The binder in this series covers one continuous patch on the mercuric resistance operon regulatory protein (MerR) from Pseudomonadota, a repressor-activator that switches on mercury-resistance genes when it senses the metal. The patch has two parts. One is helical and carries I7, G8, K9, S12, V18 and R22. The other is made of loops: T4 to T6, and the stretch from R35 to Q42. Oily residues such as F37 and I40 sit close to the positive charges of K9, R22, R35 and R41.

The binder is an 87-residue minibinder. It meets this patch with the end of its first helix and the loop after it (H17 to D20), with its second helix (D22 to Q31), and with its last helix (D81 to V85). Every structure and every outcome described here was computed by a model; none was measured in a laboratory.

Target sequence: MEHTLTIGKLASAAGVGVETVRYYQRCGLLPVPERAFGAIRQYSEQSLQRLHFIRQAQSLGFTLDEVRILLRQNDGNTCGTARALAEQKLTLVEERLKDLRRLRAELKTLIGQCHTHGNEASCPLIDTLSANMRSEGSHEPSMSASANARQCCGE

Starting binder sequence: SGFRAKFIRAINLMKKHEVDPDNMIEGFQEQGNPAAVEIARAAKDAIPAGEDGAEAVIDALVRKNEGKPEFEAAMDEILRDLEKVEQ

Backbone model:
């Protein structure tokens, strides 16, 4: 298919806003085609396929820099690089699953304690959290140290 | 006026074909065409506005630029570009 999509139609077909398409262009993930008619750019089906690829990779937890590497794989013969990135991502995911399972079990226990005590007693959830603060040096959820920084593509 | 009718047609084509005004603004800035940039900026303001808001934007653009040949030429250029997208 030739270049027949305006940026608005490209975005609609990909299920995203125009600003998301422009963001990927600023990040260098999506090529900016030559203007077809004066000030207007038109996009191909290949641009749409590239958008779908970017979105799928991000849903698996790849960073935009990793997505950039994966997109070069489609242009060349570096399957080993793509596999290595996926293996690294899998290792990180497995470690986070362990942490989330731990957190899930802790929350289930705390919630169960609140149900057992009812509404007329002190809240065991609050009591447990307050006691952990006083005893210092007990376990802390890794999420309490998470940064709120927004990650930008850098370009 | 004829300029007003052309602007309304341009807005309708931009809506129909989902042409992004910011894309057009950038393109006309690259070309060094300030009249076209001003028309594209007015289109950007007019497209999301309700009927009364769009009419106010149109009125202001026409009043400011009435009789200026560079705005007539820019409007015709914008329409030619949009008509090609229509094809």
């Amino acid at each position: 298919m030739e270049h027949t999509l305006t940026i608005g139609k490209l975005a609609s077909a990909a299920g995203v806003g125009v600003e998301t398409v422009r963001y990927y262009q600023r990040c260098g993930l999506l090529p900016v085609p030559e203007r077809a008619f004066g000030a207007i750019r038109q996009y191909s089906e290949q641009s749409l396929q590239r958008l779908h690829f970017i979105r799928q990779a991000q849903s698996l937890g790849f960073t935009l820099d990793e997505v950039r590497i994966l997109l070069r794989q489609n242009d060349g013969n570096t399957c080993g690089t793509a596999r290595a990135l996926a293996e690294q991502k899998l290792t990180l995911v497995e470690e986070r699953l362990k942490d989330l399972r731990r957190l899930r079990a802790e929350l289930k226990t705390l919630i169960g304690q609140c149900h057992t005590h009812g509404n007329e007693a002190s809240c065991p959830l609050i009591d447990t959290l307050s006691a952990n603060m006083r005893s210092e040096g007990s376990h802390e959820p890794s999420m309490s140290a998470s940064a709120n920084a927004r990650q930008c593509c850098g370009e | 006026s004829g300029f007003r009718a052309k602007f309304i047609r341009a807005i309708n084509l931009m809506k129909k074909h989902e042409v992004d005004p910011d894309n057009m603004i950038e393109g006309f800035q690259e070309q060094g065409n300030p009249a076209a940039v001003e028309i594209a900026r007015a289109a950007k303001d007019a497209i999301p506005a309700g009927e009364d808001g769009a009419e106010a934007v149109i009125d202001a653009l026409v009043r400011k630029n009435e009789g200026k040949p560079e705005f007539e030429a820019a409007m015709d250029e914008i329409l030619r570009d949009l008509e090609k997208v229509e094809q």

Each design was made from the best sequence so far, called the parent sequence, and compared with it.

### E26N/V85A

E26, on the binder's second helix, formed a salt bridge with the target's R22. V85, on the last helix, packed against F37 and I40. This design made the first residue neutral and trimmed the second to a single methyl group. The pair was predicted to diminish binding sharply, so the parent sequence stayed as it was. The model no longer placed the binder with confidence, so no new contacts can be read. Asparagine has no charge to pair with R22 and alanine offers less oily surface, but the two losses can't be separated.

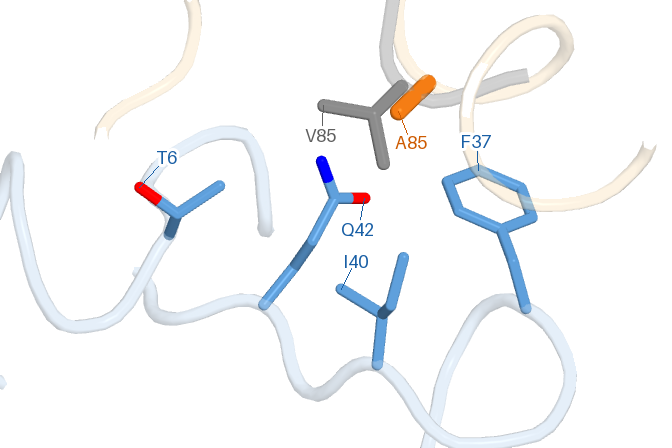
V85A, laid onto the earlier design's pose, with target residues T6, F37, I40 and Q42; the old side chain is gray, the new one orange and the target blue. These views use one predicted model apiece and draw its polar contacts as dashes; the text counts only contacts that most of the models share.

### D81N/V85S

D81 rested against F37 from the last helix, one turn before V85, which touched F37 and I40. Here D81 lost its charge and V85 became a small polar residue. Binding was again predicted to diminish by a large margin, and the parent sequence was kept. No reliable pose came back. Serine is a likely weak point, since a polar group gains little from oily neighbors, though D81N may have contributed.

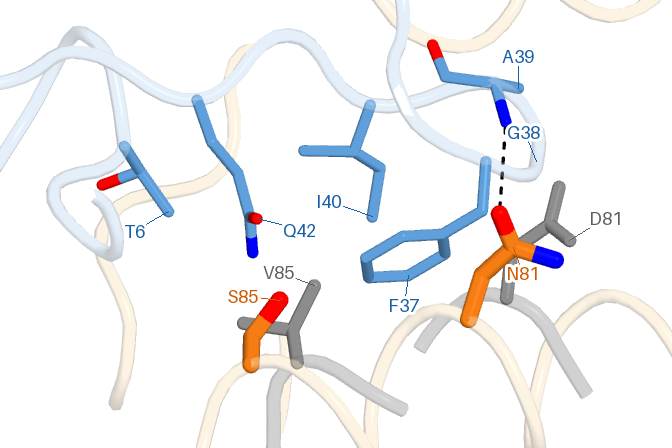
D81N and V85S on the last helix, near T6, F37, G38, A39, I40 and Q42 of the target.

### E18R/M24S

E18 sat in the loop after the first helix. Its backbone hydrogen-bonded with T6 and G8, while its side chain reached S12 and lay against G8 and K9. M24, on the second helix, only grazed A39 and I40. The design reversed the charge at 18 and shortened the side chain at 24. The model expected much weaker binding, and the parent sequence did not change. The interface could not be predicted with confidence. One plausible reason is that an arginine at 18 would put positive charge beside the target's K9.

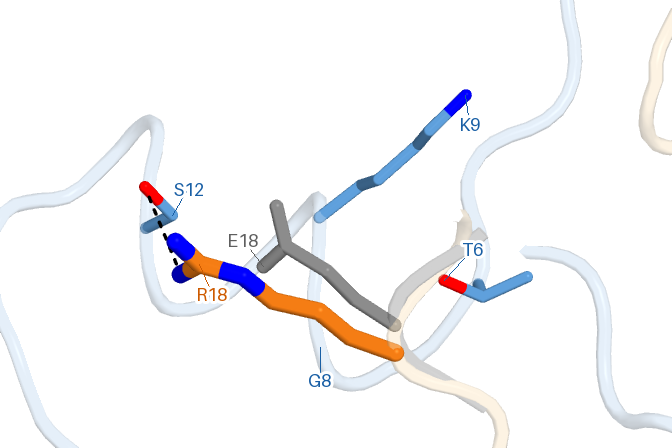
E18R in the binder's loop, with T6, G8, K9 and S12 of the target.

### E30W

E30, near the end of the second helix, held salt bridges with both R35 and R41. This single substitution put a large aromatic ring in its place. It was predicted to diminish binding severely, leaving the parent sequence in force. With no trustworthy pose, the ring's new surroundings are unknown. Tryptophan carries no negative charge, so it could not have replaced those two salt bridges, which probably explains at least part of the drop.

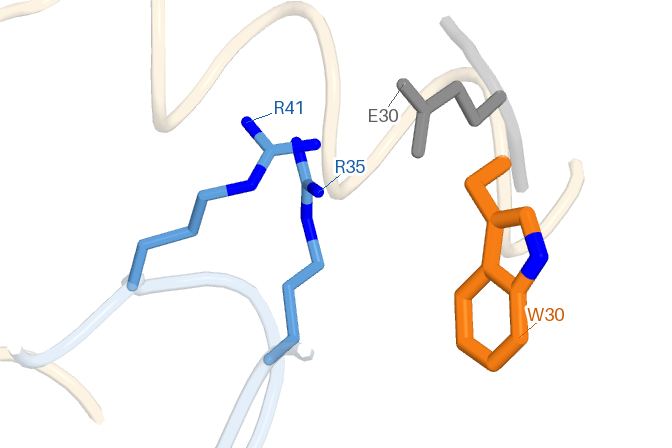
E30W on the second helix, facing R35 and R41 of the target.

### N23W

N23 lay at the start of the second helix, where its backbone hydrogen-bonded to R35. The substitution left the backbone in place but swapped a small polar side chain for tryptophan. Predicted binding fell steeply, and the parent sequence carried on. The model lost its confident placement here too. The likely trouble is bulk: the ring may have been too large for the space beside R35.

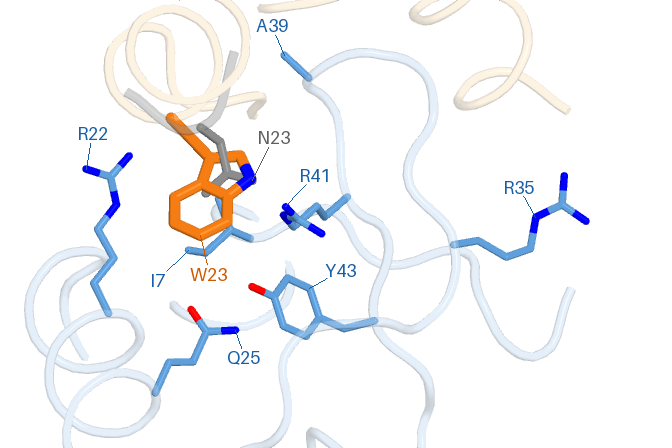
N23W at the start of the second helix, with I7, R22, Q25, R35, A39, R41 and Y43 of the target.

### H17K

H17, at the end of the first helix, touched the target through a backbone hydrogen bond to T6. Lysine replaced it. The design was predicted to bind about as well as the parent sequence, which was therefore kept. K17 made the same backbone hydrogen bond, as might be expected when the contact does not depend on the side chain. Elsewhere, E30 lost its salt bridge with R41 and V85 no longer packed on F37, with no clear effect on the outcome.

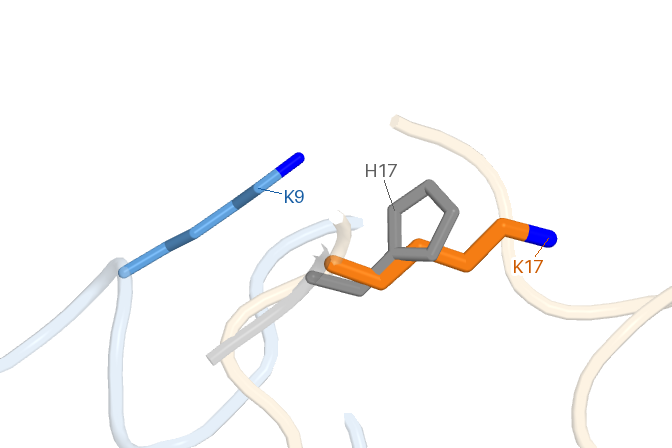
H17K at the end of the first helix, near K9 of the target.

### G27A/F28L

Both positions lie mid-way along the second helix. G27 passed close to R35 and A39 with little real contact, and F28 packed on A39. The design added a methyl group at 27 and exchanged an aromatic ring for a smaller oily side chain at 28. Binding was predicted to diminish greatly; the parent sequence remained. No dependable pose was available. These are mild changes on paper, and the contacts don't explain so large a loss.

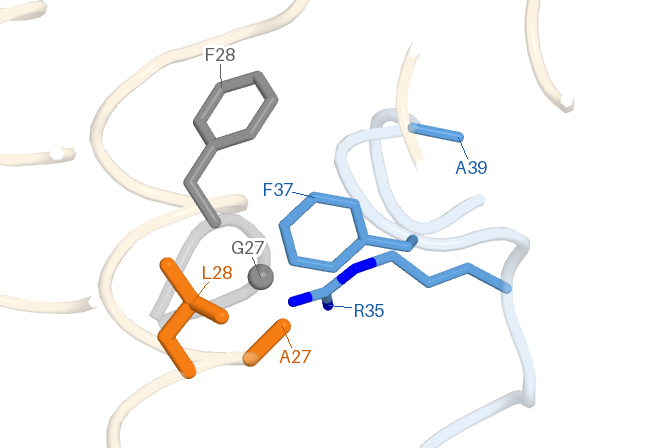
G27A and F28L on the second helix, beside R35, F37 and A39 of the target.

### V19S/V85I

V19, in the loop, lightly touched T6 and I40, and V85 still packed on F37 and I40. This design made 19 polar and 85 slightly larger. It was predicted to diminish binding, though less drastically than the designs that fell furthest, and the parent sequence was retained. The pose was uncertain once more. Isoleucine keeps the oily character of valine, so the polar serine is the easier suspect, but nothing here isolates it.

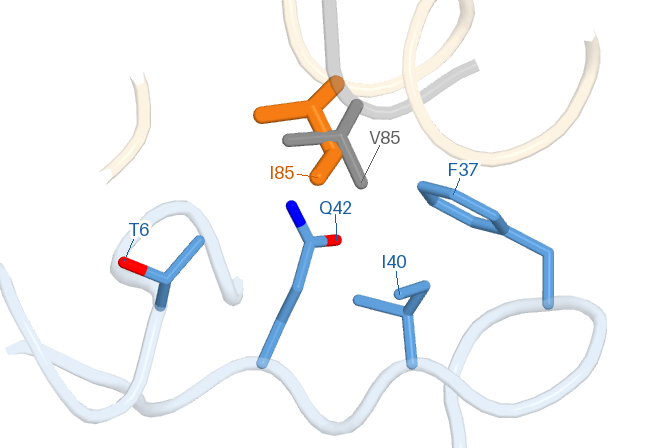
V85I on the last helix, with T6, F37, I40 and Q42 of the target.

### N23Q/V85F

N23 offered its backbone to R35, and V85 covered F37 and I40. One substitution lengthened a polar side chain; the other brought in an aromatic ring. Together they were predicted to boost binding, and both were carried into the parent sequence. Q23 kept the backbone bond to R35, while its side chain packed on R41 and hydrogen-bonded to Y43 and to the backbone of R41. F85 reached T6 as well as F37 and I40, and M24 now packed on I40. The gain plausibly came from this wider contact, with the credit shared.

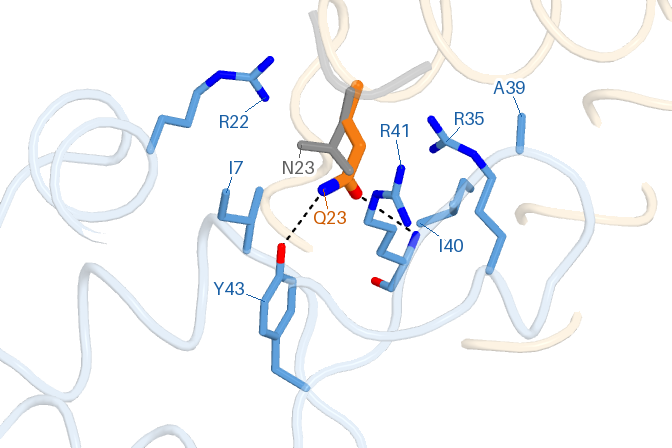
N23Q on the second helix, with I7, R22, R35, A39, I40, R41 and Y43 of the target.

### E18M/Q31F

E18 still held T6 and G8 through its backbone and S12 through its side chain. Q31, at the end of the second helix, now merely skimmed G38 and A39. Both polar residues became oily ones. The pair was predicted to boost binding again, so M18 and F31 joined the parent sequence. M18 kept all the backbone bonds and packed on G8, K9 and S12, while F31 spread over R35, G38 and A39. Added oily contact is a reasonable explanation, but the two effects were not separated.

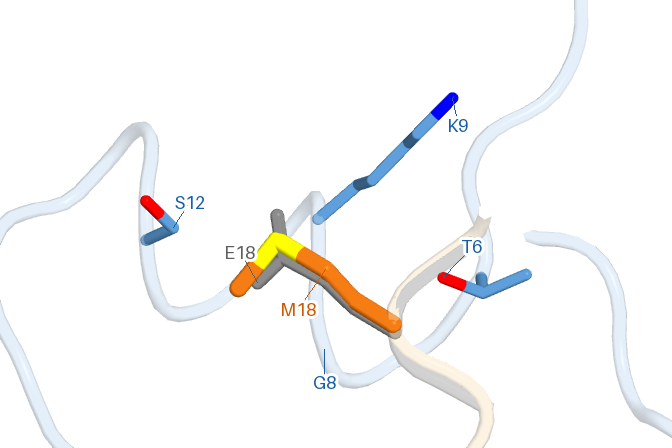
E18M in the binder's loop, with T6, G8, K9 and S12 of the target.

### Q23W

Q23 by this point packed on I7 and R41 and hydrogen-bonded to Y43 and to the backbone of R41. Tryptophan was placed there a second time, now in an improved setting. Binding was predicted to diminish sharply, and Q23 stayed in the parent sequence. The model gave no firm pose. Tryptophan's bulk and its mostly oily surface seem a poor match for this polar spot, whichever residue it replaces.

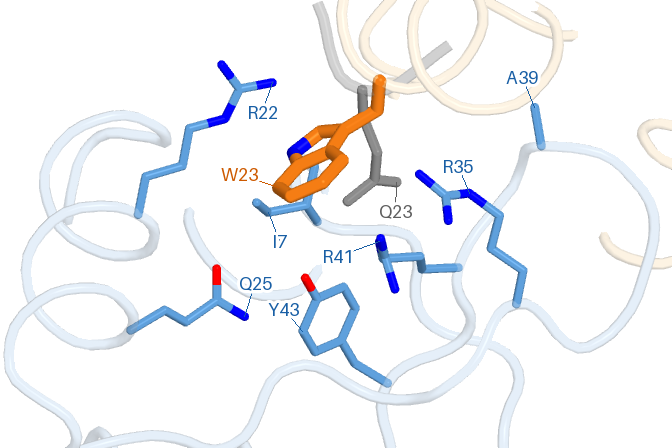
Q23W on the second helix, with I7, R22, Q25, R35, A39, R41 and Y43 of the target.

### Q23D

The same glutamine, with the same contacts, was next exchanged for a shorter, negatively charged residue. This was predicted to boost binding, and D23 entered the parent sequence. It gave up the contacts with I7 and Y43 but formed salt bridges with R35 and R41, keeping hydrogen bonds to the backbone of R41 and from its own backbone to R35. E26 also gained a salt bridge with R35. Because this was a single substitution, the gain can be assigned to it, and negative charge between two arginines is the likely cause.

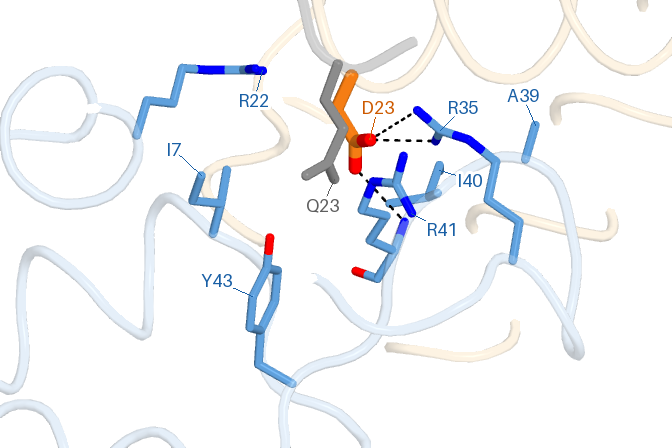
Q23D on the second helix, with I7, R22, R35, A39, I40, R41 and Y43 of the target.

### D20L/D23S

D20, in the loop, packed on I7 and formed a salt bridge with R22. D23 had its salt bridges with R35 and R41. Both acids were replaced, one by an oily residue and one by a small polar one. Predicted binding dropped heavily, and the parent sequence kept both aspartates. L20 packed on V18, S23 hydrogen-bonded to R22, and V19 packed on T6, but E26 lost its salt bridge with R22. The loss of negative charge facing three arginines probably outweighed those small gains.

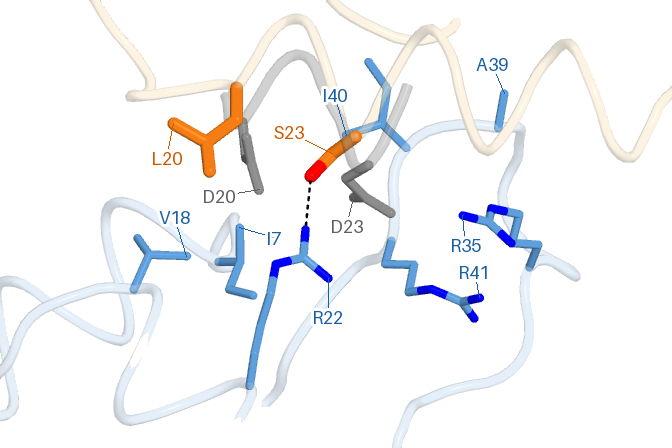
D20L and D23S, with I7, V18, R22, R35, A39, I40 and R41 of the target.

### M24P

M24 packed on I40 from the second helix. Proline, short and rigid, took its place. The design was predicted to bind far more weakly, so M24 was retained. No confident pose remained to show what P24 touched. Proline probably could not reach I40 as the long, flexible methionine did.

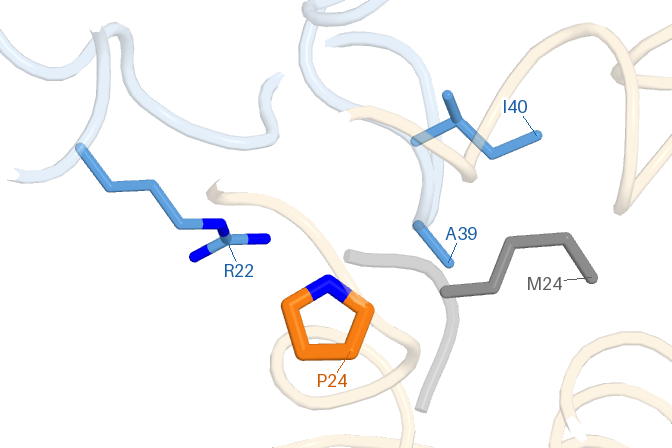
M24P, laid onto the earlier design's pose, with R22, A39 and I40 of the target.

### D23E/K84L

D23 bridged R35 and R41, and K84, on the last helix, hydrogen-bonded to the backbone of F37. The design lengthened the acid and made 84 oily. Predicted binding was about level with the parent sequence, which was not replaced. E23 lost both salt bridges but packed on I7 and R41 and hydrogen-bonded to Y43; L84 packed on F37. E26 lost its salt bridge with R35. Gains and losses may have roughly cancelled.

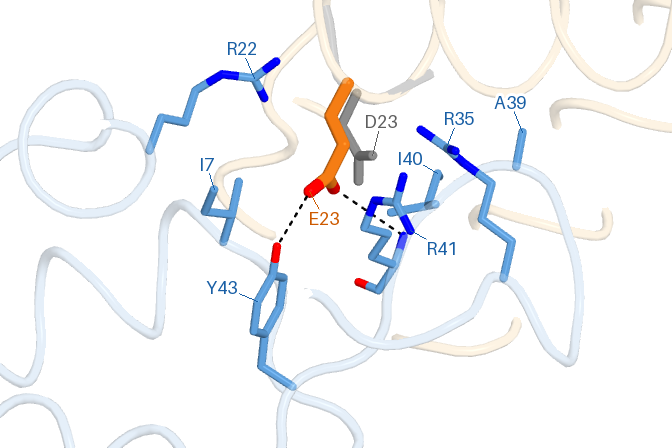
D23E on the second helix, with I7, R22, R35, A39, I40, R41 and Y43 of the target.

### The best design, and what this target wants

The best sequence was the one carrying E18M, N23D, Q31F and V85F. It was predicted to bind far more strongly than the starting binder, with a confidently modelled interface.

Final binder sequence: SGFRAKFIRAINLMKKHMVDPDDMIEGFQEFGNPAAVEIARAAKDAIPAGEDGAEAVIDALVRKNEGKPEFEAAMDEILRDLEKFEQ

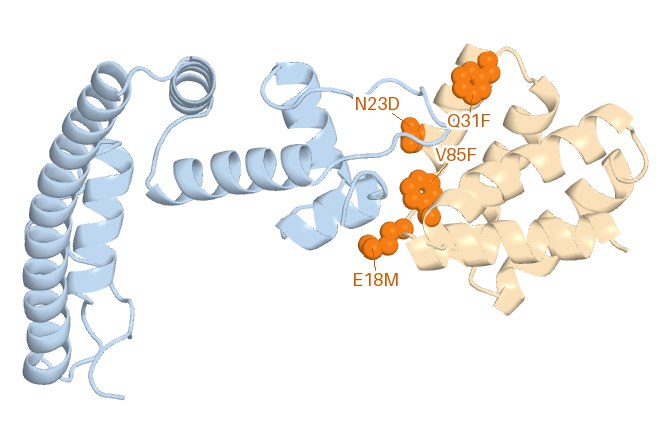
The whole final complex, with the target in pale blue, the binder in pale orange and the side chains that differ from the start as orange spheres.

The predictions favor negative charge facing the target's arginines. E30 pairs with R35 and R41, and replacing it with tryptophan alone was costly. At 23, aspartate beat glutamine in a direct comparison, glutamate came out about level alongside K84L, and tryptophan failed twice. D20 and E26 also pair with arginines and look worth keeping, though each was changed only together with another residue.

They also favor oily side chains over the loop around I40. Phenylalanine at 85 came with a gain, while alanine, serine and isoleucine came with losses, all in paired designs. M24 is best left alone: proline there was harmful by itself. F31 and M18 arrived together, so their shares are unknown, but M18 keeps its backbone bonds to T6 and G8 while packing on G8, K9 and S12. Position 17 tolerated lysine, since its backbone does the work. The changes to avoid are arginine near K9, tryptophan at 23 or 30, and the loss of several acids at once.